# Side-chain changes in a nanobody against an Adf-1-like transcription factor

The target was the Adf-1-like transcription factor of *Dermacentor andersoni*, possibly a single domain of it.

Target sequence: MTPKVSAAMLIDAVKSHPVLYDKTHHLYKDTYHKNEIWAKIAEELGVSSALCQKKFKNLKDTFTKTKNQIRDSMKSGAGAHDVPLVKWKHFEAMTGIMEAVYQEPILCSNLEFGSFDG

Starting nanobody, numbered sequentially: QVQLQESGGGLVQPGGSLRLSCAASGDIIEIAFSGWYRQAPGHQRELVAVKLSERLGDYTESVKGRFTISRDNARKMVYLQMNSLKPEDTAVYYCNAFVPPSGVDEGLLYKYWGQGTQVTVSS

Co-folded model of the target and the binder:
């Protein structure tokens, strides 16, 4: 039997616990506290803590990949390249978490537009 | 096939406001991402604003606080509200849209551009 983790439920659970992703949280480096929270989330979702943590890492990695694809598409604004973008259904839900992770807007207006650095 | 058409440009005095519209037509169910770009004479086209989701958007620094991007997926419309306009905002404004194939929850997005609408800010 291969247990499955609902990405939507996992994202909602993680949002309730900023200590898991917000580096400015005063308990962010408290591994014992974070592991207790992961155990609580795992119980709520009916899966192992290890599976929850692995799935969440994969969600963060996918968000970063999607964000980078959007940034690359923005670079093509002056000369239209068909840079493919892929719609990812969890992008909206992950945005709040990842804005805290990055401590900046997802698309920085100063990054690599190119029009003024020439 | 999808077509985008901008409207709402024109001549306005400094400090004035304009609302640009971008209508998408053709074989389209939704717009996943959208943006507004502008191009002044002698300059490269630059990104002005993006709308990535219902809550997530971003702006080039020079327009933050003055411009607001929005969209209405039911009507297949993208908007740019431009307030406190300055002469340096003078440009041709283009919308784009990233559109998934019909009925697809995830997958490749196709990019479409509008024809552009002129905005001129001068006293």
């Amino acid at each position: 039997m291969t247990p499955k983790v609902s990405a939507a439920m996992l994202i909602d659970a993680v949002k309730s616990h900023p200590v898991l992703y917000d580096k400015t949280h005063h308990l962010y480096k408290d591994t014992y506290h974070k592991n207790e929270i992961w155990a609580k989330i795992a119980e709520e979702l009916g899966v192992s803590s290890a599976l929850c943590q692995k799935k969440f890492k994969n969600l963060k990695d996918t968000f970063t990949k999607t964000k980078n694809q959007i940034r690359d598409s923005m670079k093509s604004g002056a000369g239209a390249h068909d840079v493919p973008l892929v719609k990812w259904k969890h992008f909206e839900a992950m945005t709040g978490i990842m804005e805290a992770v990055y401590q900046e807007p997802i698309l920085c207006s100063n990054l690599e537009f190119g029009s003024f650095d020439g | 096939q999808v077509q985008l058409q901008e409207s709402g440009g024109g001549l306005v005095q400094p400090g004035g406001s304009l609302r640009l519209s971008c209508a998408a037509s053709g074989d389209i169910i939704e717009i996943a991402f959208s943006g507004w770009y502008r191009q002044a004479p002698g300059h490269q086209r630059e990104l002005v604003a993006v709308k990535l989701s219902e809550r997530l958007g971003d702006y080039t620094e020079s327009v933050k606080g003055r411009f607001t991007i929005s969209r209405d997926n039911a009507r297949k419309m993208v908007y740019l509200q431009m307030n406190s306009l300055k002469p340096e905002d003078t440009a041709v404004y283009y919308c784009n849209a990233f559109v998934p194939p019909s009925g697809v929850d995830e997958g490749l997005l196709y990019k479409y551009w509008g024809q552009g609408t002129q905005v001129t800010v001068s006293s």

All structures and binding outcomes here are computer predictions, not measurements.

## E30D+S53D+L108V

The design E30D+S53D+L108V was predicted to destabilize the complex, and the starting nanobody remained the incumbent. In that nanobody, Glu30 formed a salt bridge with target Lys87, Ser53 grazed target Glu92, and Leu108 rested on target Pro84. Shorter side chains at 30 and 108 may have fallen short of their partners, but no reliable binding geometry emerged to show this.

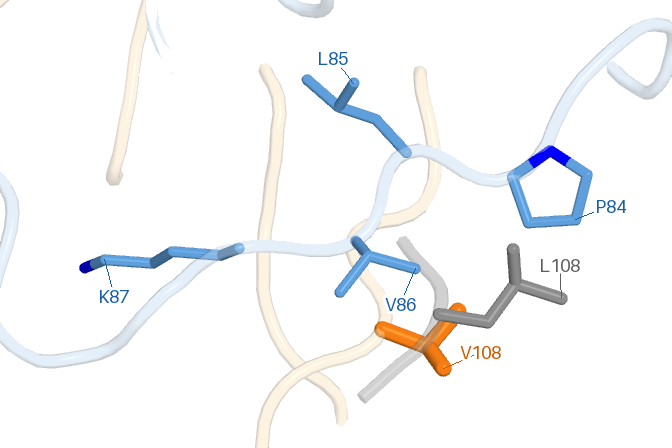
L108V beside target Pro84, Leu85, Val86 and Lys87, with the old side chain gray, the new one orange and target residues blue. Dashes in these pictures mark polar contacts in a single prediction; the description keeps to bonds found in a majority of the models.

## F33Y+N96I

F33Y+N96I was predicted to be beneficial and became the incumbent. In CDR1, Tyr33 kept the phenylalanine's contacts with target Ile70 and Leu85 and also reached Phe91. In CDR3, Ile96 brushed target Met74, whereas asparagine had lacked a consistent partner. An aromatic ring and an aliphatic side chain both suit this nonpolar surface, although their contributions could not be separated.

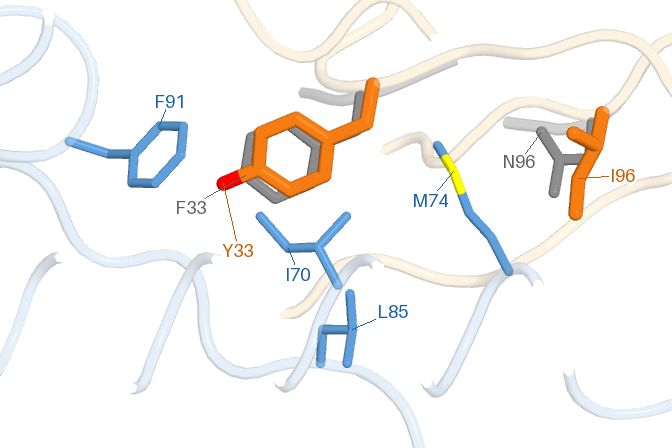
F33Y+N96I with target Ile70, Met74, Leu85 and Phe91.

## L52V+L108Y+L109Q

The combination L52V+L108Y+L109Q was expected to hurt and was set aside. The incumbent's Leu52, in CDR2, lay against target Phe91. In CDR3, Leu108 covered target Pro84 and Val86, while Leu109 touched target Lys87 and hydrogen-bonded to Leu85, backbone to backbone. Disturbing these nonpolar side chains together plausibly loosened the fit, though the variant's position on the target was uncertain.

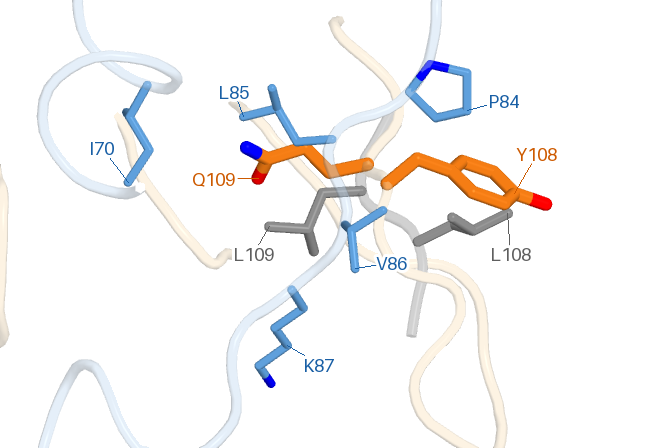
L108Y+L109Q, laid onto the earlier pose, with target Ile70 and Pro84 through Lys87.

## D58F+G107D+K111G

D58F+G107D+K111G was predicted to be strongly deleterious and was discarded. Binder Asp58 had touched target Leu107, and Gly107 had shared a backbone hydrogen bond with target Lys87. Binder Lys111 had formed a salt bridge with target Asp82 and hydrogen bonds to Ser76 and the backbone of Ser73 and Gly77. Glycine cannot replace that side-chain network, making its loss a plausible cause, but the change was not isolated and the design could not be placed with confidence.

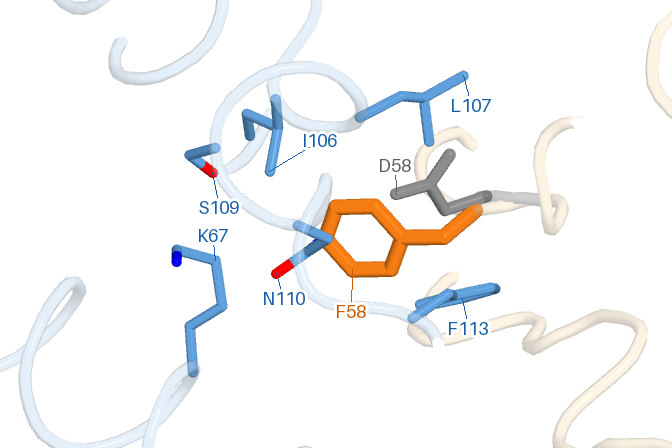
D58F, laid onto the earlier pose, with target Lys67, Ile106, Leu107, Ser109, Asn110 and Phe113.

## S34V+G107D+L109A

S34V+G107D+L109A was predicted to be harmful, so the incumbent stood. The nanobody shifted, and CDR3 slid along the target's loop: the backbone partner of binder position 107 moved from Lys87 to Leu85, and that of 109 from Leu85 to Val83. Binder Asp107 gained a salt bridge with target Lys87 while Glu30 lost its own. Binder Tyr33 left target Phe91, gaining Met74 and the Val86 backbone, and Val34 lost serine's faint contact with Met74. The new contacts apparently did not repay those surrendered.

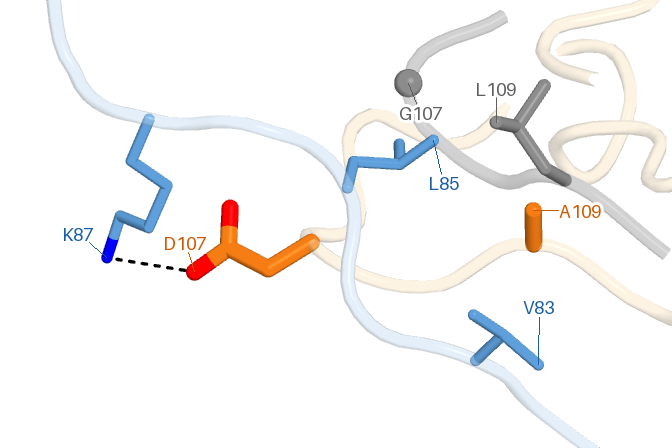
G107D+L109A with target Val83, Leu85 and Lys87, the old binder laid onto the new pose.

## L52N+L109F

A large destabilization was predicted for L52N+L109F, which was dropped. Polar asparagine replaced the leucine facing target Phe91, and a rigid ring replaced the leucine beside target Lys87. Poorer nonpolar packing or crowding could have been responsible; without a dependable model of the complex, neither could be confirmed.

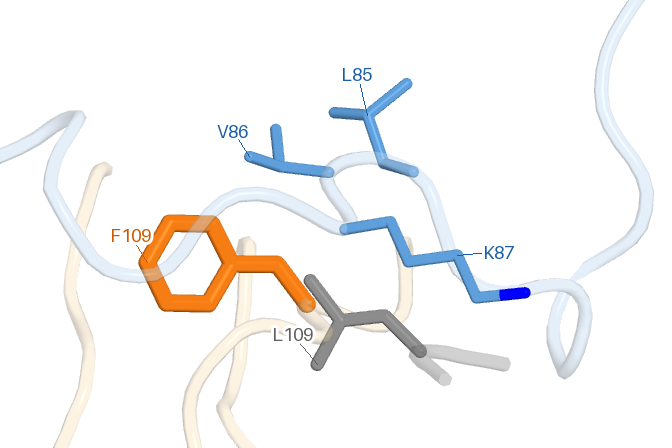
L109F beside target Leu85, Val86 and Lys87.

## Y33Q

Y33Q was expected to hurt severely, and tyrosine was retained. Its ring had spanned target Ile70, Leu85 and Phe91, and with glutamine no convincing bound arrangement was found. Since both phenylalanine and tyrosine had packed here, the patch appeared to need a broad hydrophobic face that a flexible amide could not supply.

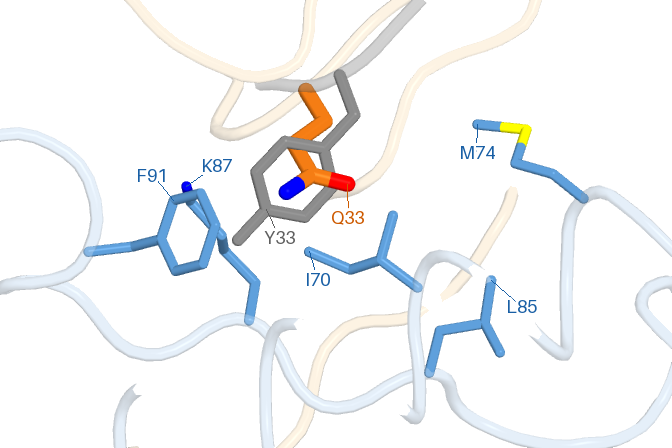
Y33Q with target Ile70, Met74, Leu85, Lys87 and Phe91.

## G107D+L109A

On its own, G107D+L109A was predicted to be very harmful and was not kept. The incumbent's Gly107 and Leu109 had paired with the backbone of target Lys87 and Leu85, whereas this variant had no well-defined pose. Aspartate restricts the backbone more than glycine, and alanine offers less packing surface than leucine, so either may have weakened the pairing. The same changes had cost less alongside S34V, a difference that Val34's lack of contacts left unexplained.

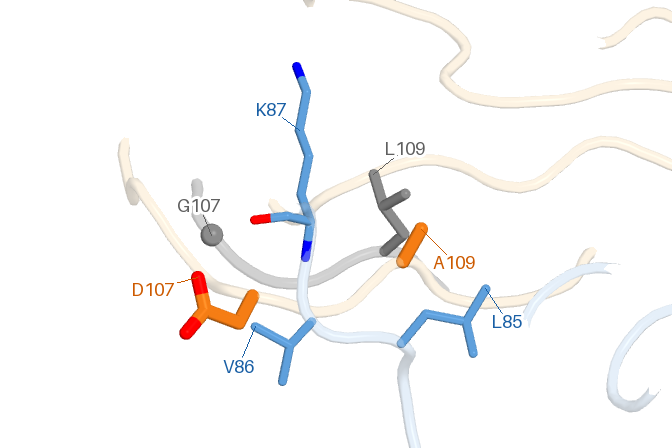
G107D+L109A, laid onto the earlier pose, with target Leu85, Val86 and Lys87.

## L52Y

L52Y was predicted to stabilize the complex and became the incumbent. Where leucine had met only target Phe91, tyrosine also lay against Lys67, Ile70 and Arg71. The pose adjusted: binder Leu47 gained target Met74, and both Leu47 and Val50 reached Phe116, while binder Arg45 and Leu56 gave up some packing. The larger ring probably filled space against the target's helix, where lysine and arginine offer aliphatic stems. This reading was consistent with the poor showing of designs containing the smaller valine or asparagine here.

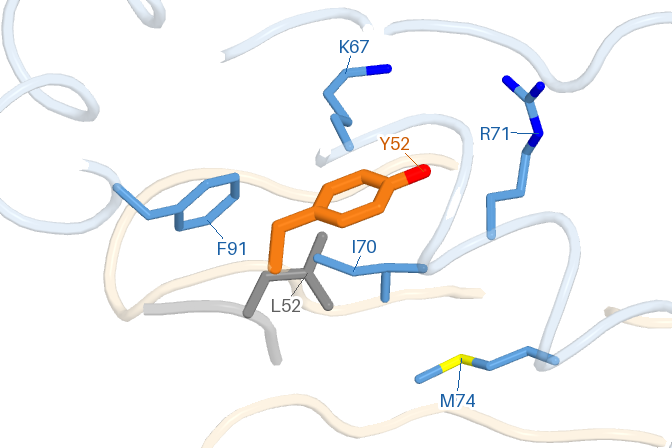
L52Y with target Lys67, Ile70, Arg71, Met74 and Phe91.

## L56I

The change L56I was predicted to be neutral and was not adopted at this stage. In CDR2, isoleucine kept leucine's contacts with target Phe63 and Tyr102 but exchanged Lys67 for Thr95, Met98 and Glu99. Binder Asp58 and Thr60 meanwhile lost target Phe116. The site seemed to accept either aliphatic shape.

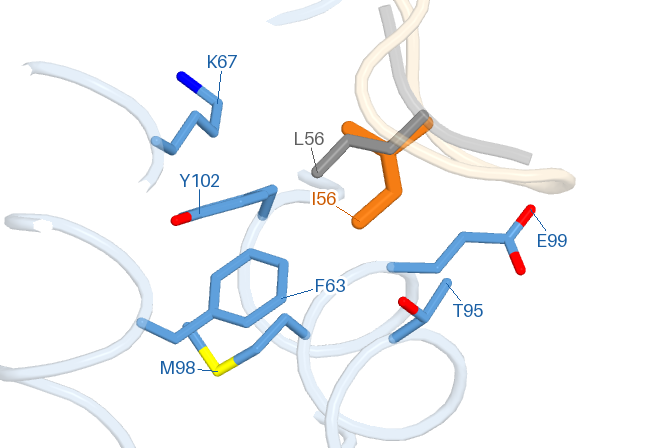
L56I with target Phe63, Lys67, Thr95, Met98, Glu99 and Tyr102.

## F98D

F98D was predicted to destabilize the complex greatly and was rejected. Phe98, in CDR3, had nestled against target Ser73, Met74 and Leu85. Aspartate probably removed that packing and brought a charge to a largely nonpolar surface, although the variant yielded no trustworthy pose to inspect.

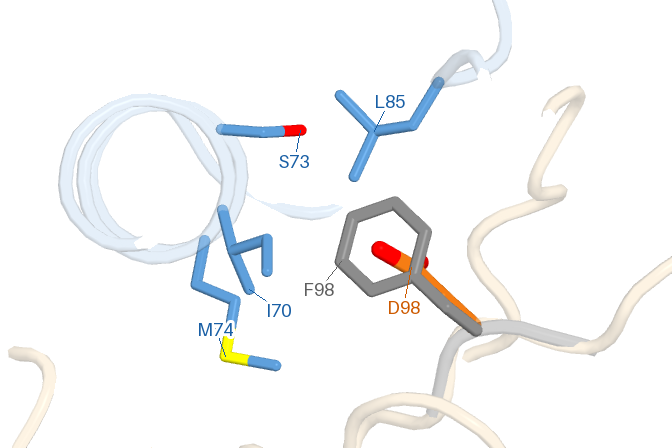
F98D, laid onto the earlier pose, with target Ile70, Ser73, Met74 and Leu85.

## R55Y

R55Y was predicted to be harmless but no improvement, leaving the incumbent in place. Arg55, in CDR2, had formed a salt bridge with target Glu99, which tyrosine only skimmed. Elsewhere, binder Lys64 picked up target Ser115. The salt bridge thus appeared dispensable, as solvent-exposed ion pairs often are.

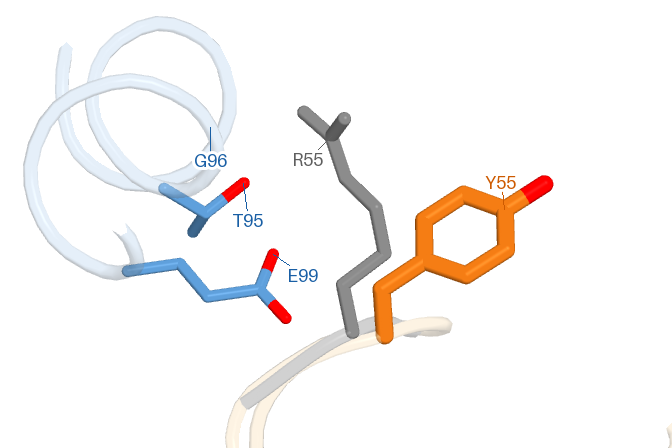
R55Y with target Thr95, Gly96 and Glu99.

## L56I+G57S+P100G

L56I+G57S+P100G was expected to help, and all three changes entered the incumbent. Binder Ile56 made the same contacts as before. Neither Ser57 nor Gly100 consistently touched the target, although Gly57 had grazed Phe113 and Gly114. Elsewhere, binder Ser53 gained a hydrogen bond to target Thr95, and Phe98 reached target Ile70. Because L56I alone had been neutral, the benefit presumably required G57S, P100G or both, perhaps through altered loop conformations.

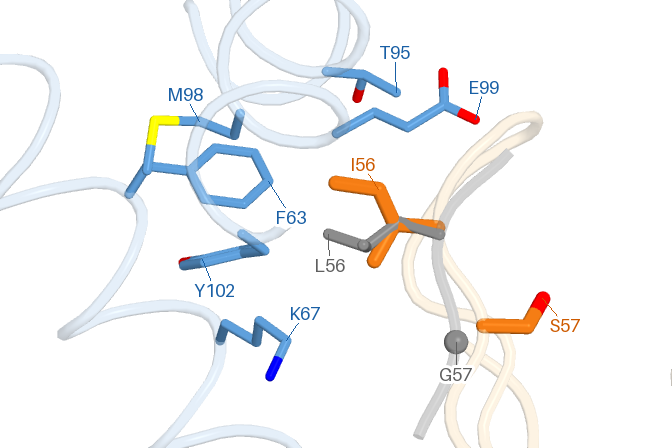
L56I+G57S with target Phe63, Lys67, Thr95, Met98, Glu99 and Tyr102.

## S53R+F98L

The prediction for S53R+F98L was deleterious, and neither change was carried forward. Binder Arg53 gained a salt bridge with target Glu92 and packing against Phe91, but lost serine's hydrogen bond to Thr95. Binder Leu98 held target Ile70 and Met74 yet no longer reached Ser73 or Leu85. Together with F98D, this suggested that position 98 benefited from a full aromatic ring, though Arg53 may have shared the blame.

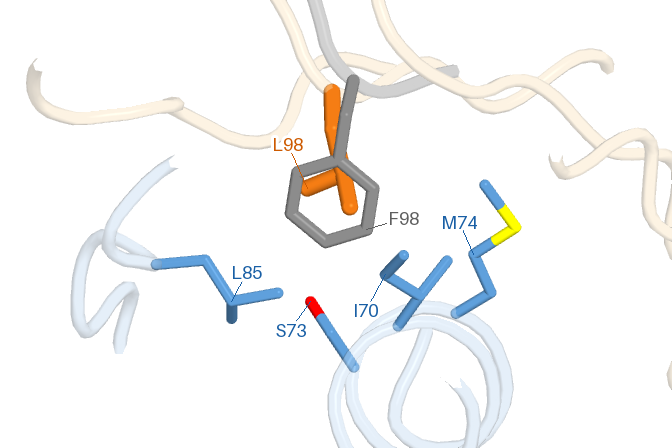
F98L with target Ile70, Ser73, Met74 and Leu85.

## R55E

R55E was predicted to be helpful and replaced the incumbent. Glutamate gave up the salt bridge with target Glu99, still lay against Gly96 and Glu99, and formed a hydrogen bond to Thr95. Binder Leu109 also gained packing on target Leu85. The new hydrogen bond may have outweighed an ion pair that R55Y had suggested was expendable, but the contacts did not explain why neighboring acidic side chains were tolerated.

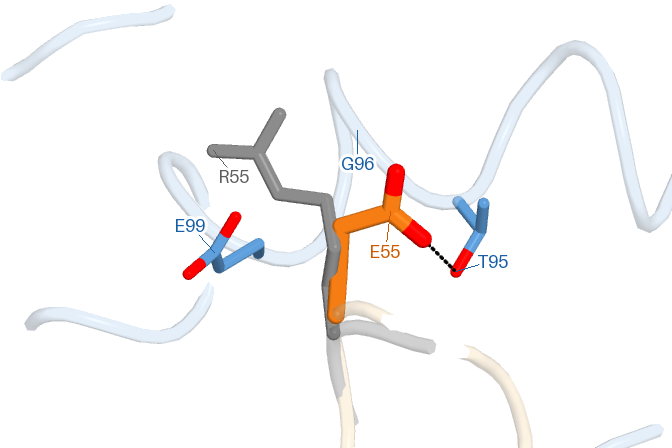
R55E with target Thr95, Gly96 and Glu99.

## The resulting design

The best design carried F33Y+L52Y+R55E+L56I+G57S+N96I+P100G. It was predicted to form a far more stable complex than the starting nanobody, with a confidently modelled interface.

Final sequence: QVQLQESGGGLVQPGGSLRLSCAASGDIIEIAYSGWYRQAPGHQRELVAVKYSEEISDYTESVKGRFTISRDNARKMVYLQMNSLKPEDTAVYYCIAFVGPSGVDEGLLYKYWGQGTQVTVSS

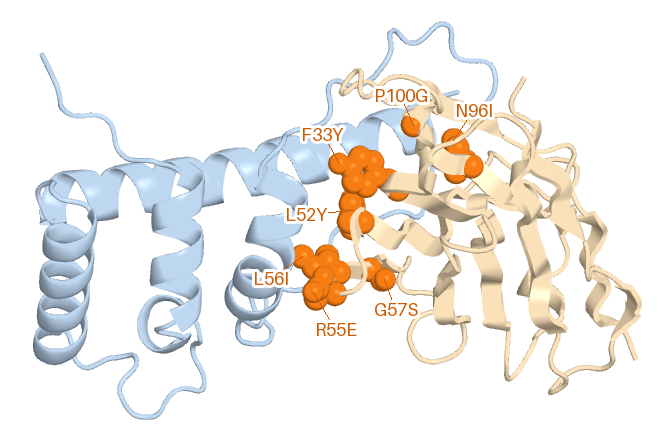
The whole final complex, with the target pale blue, the binder pale orange and side chains that differ from the start as orange spheres.

## What the target wants from a binder

The predictions favored aromatic side chains at binder positions 33, 52 and 98, covering the hydrophobic surface of target Ile70, Met74, Leu85 and Phe91. Either leucine or isoleucine served at 56, against target Phe63 and Tyr102. Ser53 and Glu55 supplied hydrogen bonds to target Thr95, with no need for a positive charge at 55.

They also favored keeping binder Gly107, Leu108 and Leu109 along target Pro84 to Lys87, with Glu30 paired to target Lys87 and Lys111 to target Asp82, although these positions were only changed in combination. The clearest things to avoid were glutamine or aspartate in place of the rings at 33 and 98, respectively, and disruption of the CDR3 backbone pairing. New salt bridges did not rescue designs that gave up packing or hydrogen bonds.